Side-chain edits in a minibinder against cytochrome c

Target, cytochrome c from Pseudomonadota: MFSEGNVLNRTTALPRLAWAGIAFVGTLLPISSFADDQDVRDYRSHIMKTMGEQFAALNQISKGKAPAADVATQAEVLRITAGVAKVAFTPKVLGGEAKPEVWDKWDDFSKRLDELVAAATDVSKAAKQGGVAAVTPKLSSLSCKGCHDVYRVQKK

Starting binder: QDEFTDENGYGFDYDKMQDTHVRDLKIAKKIVKKMKKAGLVKSPEAEAEAIQALYIELNKLKEQ

All structures and outcomes described here were computed predictions, not measurements.

1. Taken on its own, Q52→H appeared neutral for predicted binding. Neither version of this position in the binder's second helix gave a reliable pose. The starting design remained the reference, meaning the best design so far, on which each new variant was built.

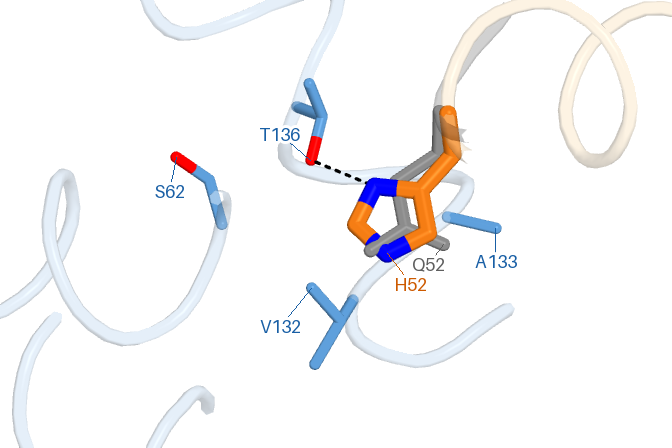
Q52→H, with the old side chain in gray, the new one in orange and target residues S62, V132, A133 and T136 in blue. Here and below, any dashes link polar atoms that lie close in one sampled model; the text counts only contacts that most of the models share.

2. If A48→M were made, the prediction suggested, binding would probably be compromised. The edit put a long, flexible side chain in place of a small one on helix 2, but the docking was too uncertain to explain the loss.

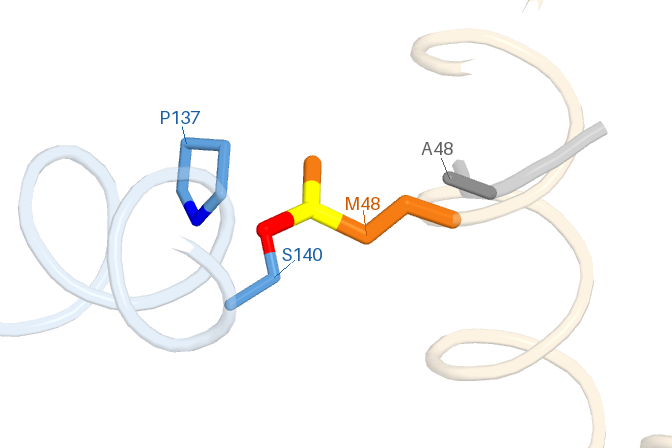
A48→M near target P137 and S140, with the old binder laid onto the new pose.

3. With Y10→K/D19→Q in place, the target was predicted to be engaged about as well as by the reference. A binder loop gained a positive charge and helix 1 lost a negative one, yet the pose stayed unresolved. Neither edit was kept.

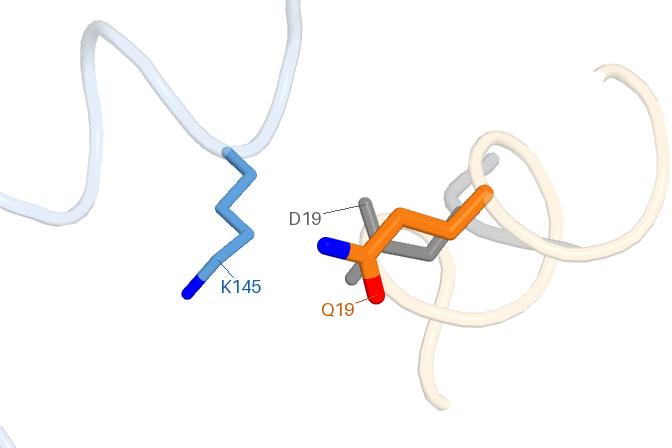
D19→Q beside target K145.

4. By itself, D19→W appeared to disfavor binding in the prediction. A bulky aromatic ring replaced a small acid on helix 1, and there were no trustworthy contacts to show why it fared worse.

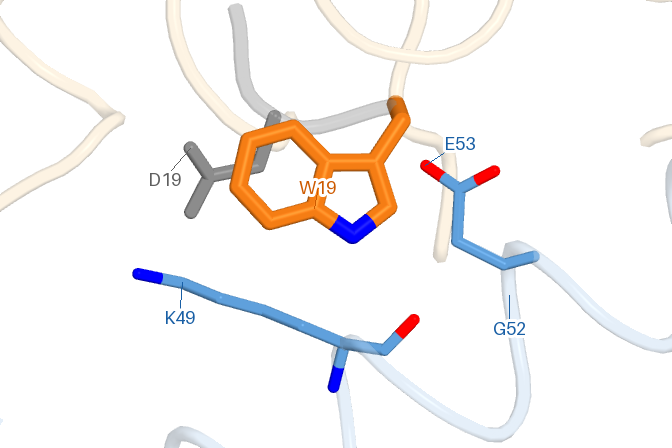
D19→W near target K49, G52 and E53, with the old binder superimposed on the new pose.

5. Were H21→Q made, binding would be expected to suffer. Glutamine kept this helix 1 position polar while removing its ring. The binder's placement was still doubtful, so the cause remained open.

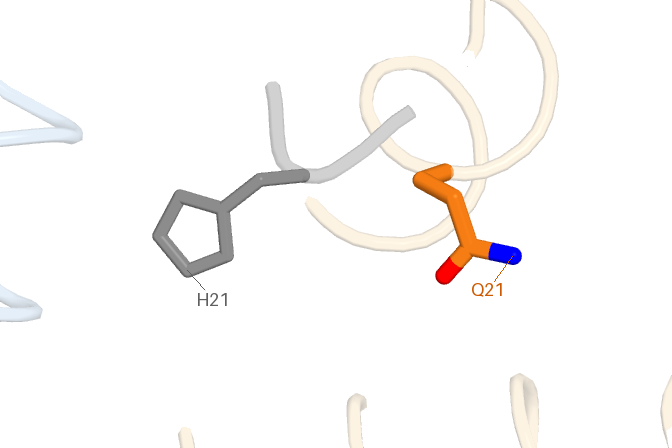
H21→Q, with the old binder laid onto the new pose.

6. With I56→Q in place, modelled binding was weaker than for the reference. A branched hydrophobic residue on helix 2 became a polar amide, again without a dependable pose to interpret. The starting design stayed the reference.

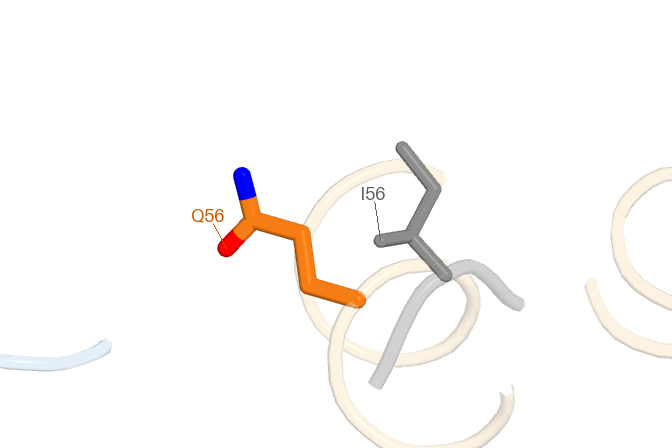
I56→Q, with the old binder superimposed on the new pose.

7. Taken alone, F12→Y appeared to favor predicted binding, and this variant became the reference. The binder now had a credible pose. The edit added only a hydroxyl to a loop residue, however, and Y12 merely grazed target E53 and K155, so its own contacts did not explain the gain.

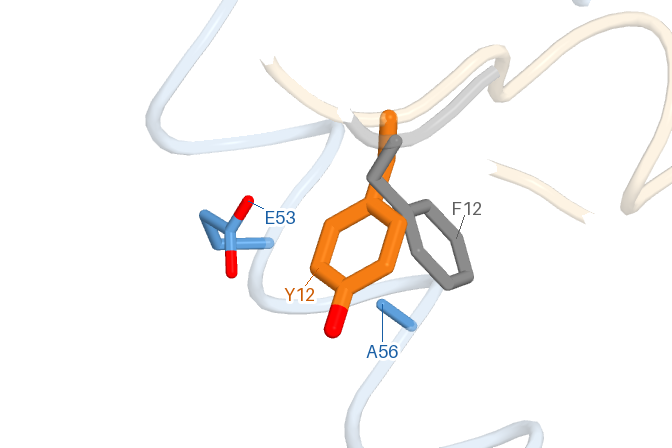
F12→Y with target E53 and A56.

8. If D15→S were made, predicted binding would be severely compromised. In the reference, D15 on helix 1 lay against target K145 and H148, hydrogen-bonded to H148 and formed a salt bridge with R152. With serine, the pose became uncertain again. A shorter, uncharged side chain probably could not hold this basic patch.

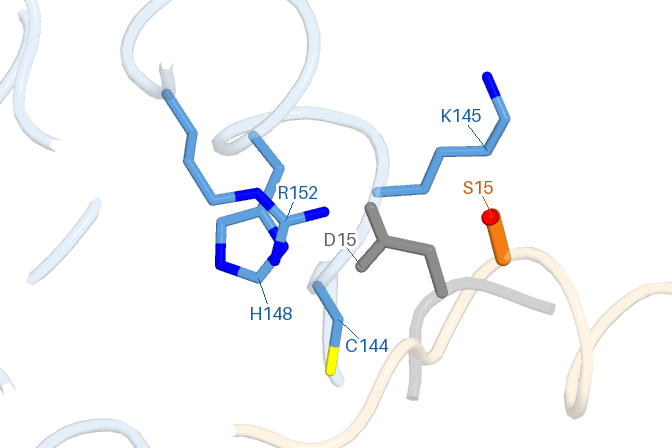
D15→S with target C144, K145, H148 and R152, the variant laid onto the earlier design's pose.

9. With D15→Q/A48→L in place, the target was engaged less well in the model than by the reference, and no reliable pose emerged. Glutamine, like serine, lacked the charge to pair with target R152, a plausible cause. Binder A48 had only brushed target A133, but its share of the loss could not be separated.

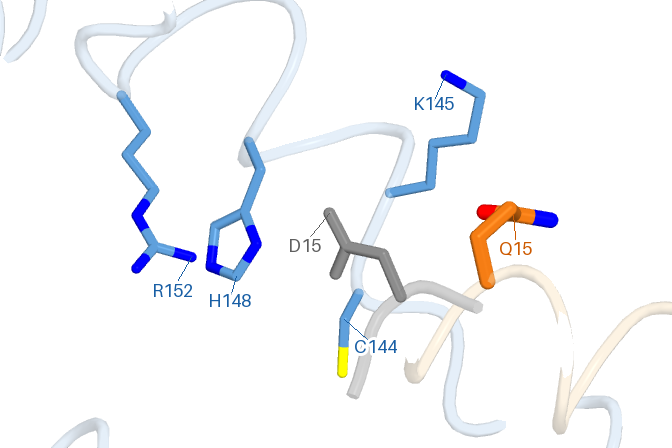
D15→Q with target C144, K145, H148 and R152.

10. On its own, H21→I appeared to favor predicted binding strongly, and it was carried forward. Histidine had contacted target T136, L139 and S140, hydrogen-bonding to S140 and the T136 backbone. Isoleucine instead rested on target F55, N59 and L139, a largely hydrophobic surface that probably suited an aliphatic side chain better. Elsewhere, binder Y12 reached target A56, and binder Q18 gained contact with target S143 and a hydrogen bond to the K145 backbone. Binder M17 lost its contact with target N59, and binder Q52 its bond to target T136.

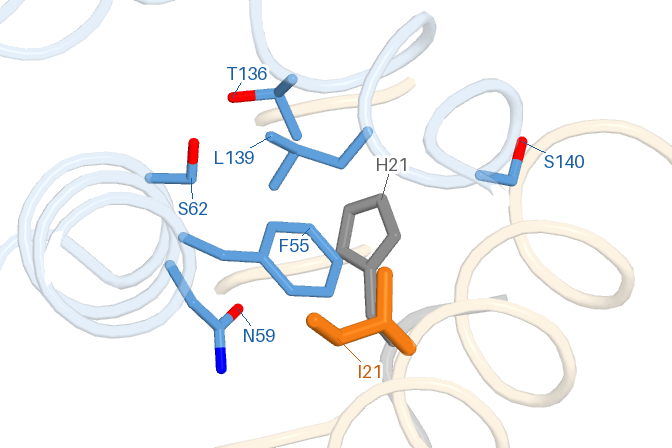
H21→I among target F55, N59, S62, T136, L139 and S140.

11. Were K29→I made, binding would be expected to weaken sharply. The helix 1 lysine had lain against target P137 and hydrogen-bonded to its backbone and to S140. Isoleucine made no lasting contact, and the binder adopted a different pose. Lysine's reach and donor group probably helped to fix the orientation.

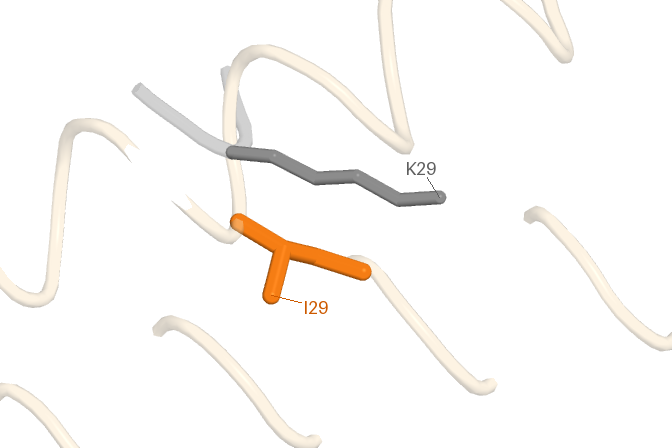
K29→I, with the old binder laid onto the new pose.

12. With L25→A in place, predicted binding fell far below that of the reference. Leucine had extended from helix 1 across target T136, P137, L139 and S140. Alanine kept no stable contact, presumably because a methyl group was too short to span the gap.

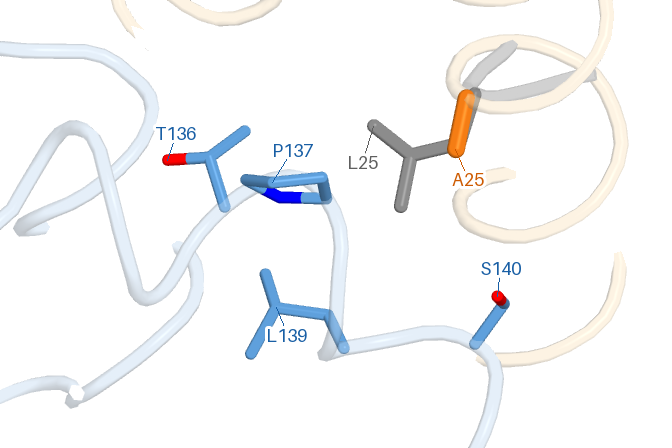
L25→A facing target T136, P137, L139 and S140.

13. Taken on its own, L25→V appeared to disfavor modelled binding. Valine retained target P137 and S140 but lost T136 and L139, and binder K29 lost its hydrogen bond to target S140. The penalty was smaller than for alanine, suggesting that valine filled part of the space that leucine had occupied.

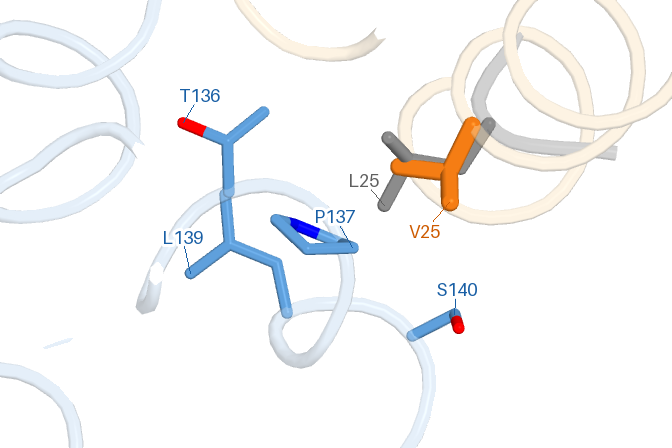
L25→V facing target T136, P137, L139 and S140.

14. If Q1→S/Q52→H were made, predicted binding would be improved, and both edits entered the reference. Binder position 1 had no persistent target contact before or after. Binder H52 kept glutamine's packing against target V132, A133 and T136, and exchanged a bond to the S62 backbone for packing on S62 and a hydrogen bond to T136. That made histidine the likelier contributor, but it was not isolated in this background, and alone it had been neutral in the starting design.

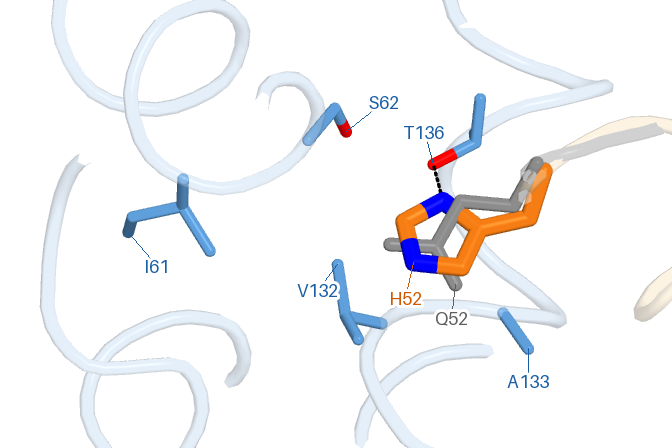
Q52→H among target I61, S62, V132, A133 and T136.

15. With I21→F in place, the target was predicted to be engaged far worse than by the reference. Phenylalanine kept target F55 and L139 but touched S140 instead of N59. Binder Q18 also lost its packing on target K145, and binder L25 on target L139. The larger ring probably disturbed its neighbors' fit, so hydrophobicity alone seemed insufficient here.

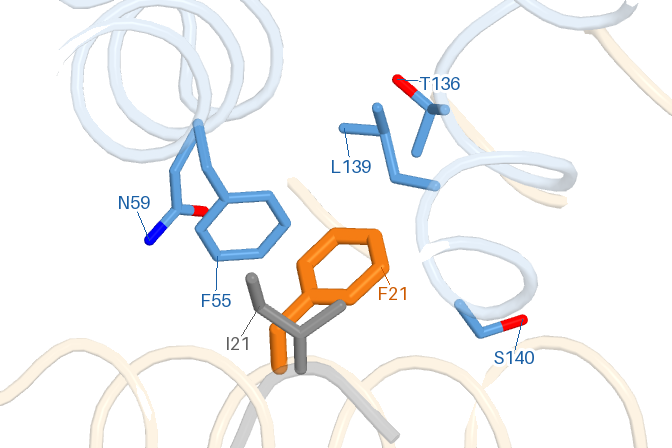
I21→F among target F55, N59, T136, L139 and S140.

16. Taken together, Q18→I/I21→W appeared to disfavor predicted binding strongly. Binder Q18, on helix 1, had hydrogen-bonded to the backbone of target L142, C144 and K145. Isoleucine could not, and retained only packing on target F55 and S143. Tryptophan added contact with target L142 and a bond to N59, but binder Y14 lost its packing on target E53, as did binder D15 and D19 on target K145. Lost hydrogen bonds, excess bulk or both could have been responsible.

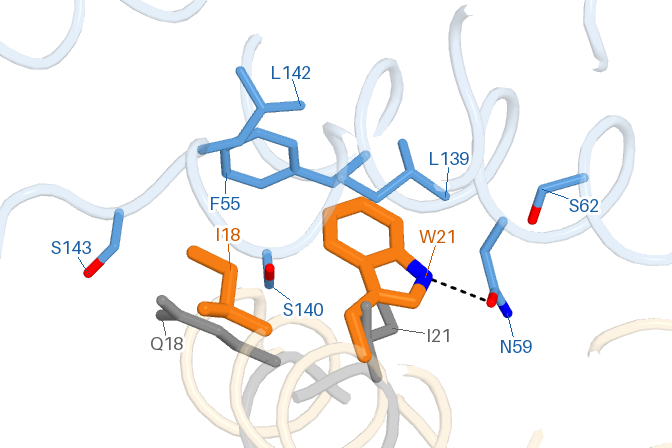
Q18→I/I21→W with target F55, N59, L139, L142 and S143.

17. Were L25→Y/E63→D made, binding would be expected to suffer greatly. On helix 2, aspartate preserved the salt bridge to target K65. Tyrosine held target T136 and P137 but lost L139 and S140, while binder K29 came away from target P137 and binder Q18 lost its packing on target K145. New contacts from binder Y12, M17 and Q18 did not compensate. A poorly fitting ring was the likelier cause, though neither edit was tested alone.

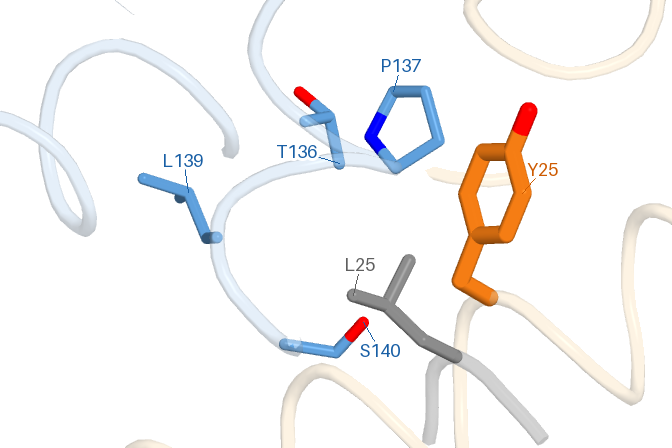
L25→Y facing target T136, P137, L139 and S140.

18. With Q18→E/E49→L in place, modelled binding about matched the reference, which was retained. Glutamate kept glutamine's packing and its bonds to the backbone of target C144 and K145, but lost the bond to L142, probably for lack of an amide donor. Binder D15 lost its packing on target H148, and binder K29 its bond to target S140. Binder position 49, on helix 2, only skimmed target A133 with either residue.

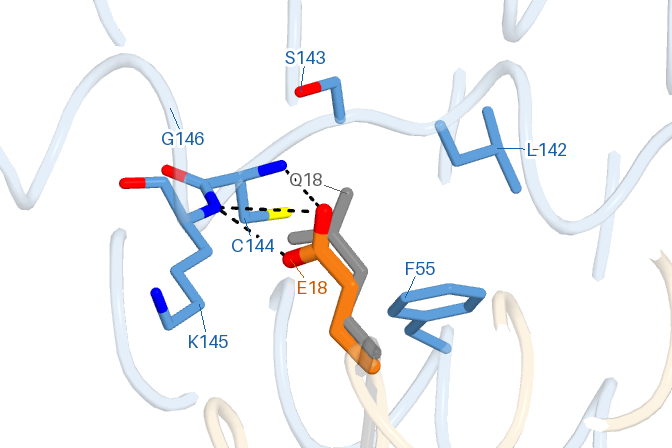
Q18→E with target F55, L142, S143, C144, K145 and G146.

The best design overall was variant 14, which carried Q1→S/F12→Y/H21→I/Q52→H. It had a confidently modelled interface and was predicted to bind far better than the start.

Final binder: SDEFTDENGYGYDYDKMQDTIVRDLKIAKKIVKKMKKAGLVKSPEAEAEAIHALYIELNKLKEQ

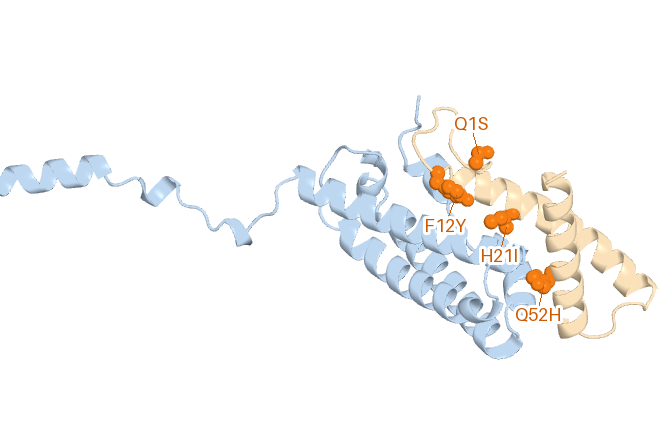
The whole final complex, with the target in pale blue, the binder in pale orange and side chains that differ from the start as orange spheres.

Against this target, the predictions favored a first helix combining fitted aliphatic residues with polar anchors. Binder position 21 did best as isoleucine against target F55, N59 and L139, and position 25 as leucine across target T136, P137, L139 and S140. Flanking them, acidic D15 paired with target R152, and the long donor K29 reached target P137 and S140. Binder position 18 seemed to need a side chain able to bond to the target backbone at C144 and K145, with glutamate tolerated in a paired edit. Tyrosine was preferred to phenylalanine at loop position 12.

The binder's second helix completed the modelled interface, with H52 bonding to target T136, Y55 to target N59, and E63 pairing with target K65. The predictions argued against removing the charge at binder position 15, shortening L25 or replacing K29 with isoleucine. Every variant with a large aromatic ring at binder position 21 or 25 also fared far worse, suggesting that shape mattered more there than added hydrophobic bulk.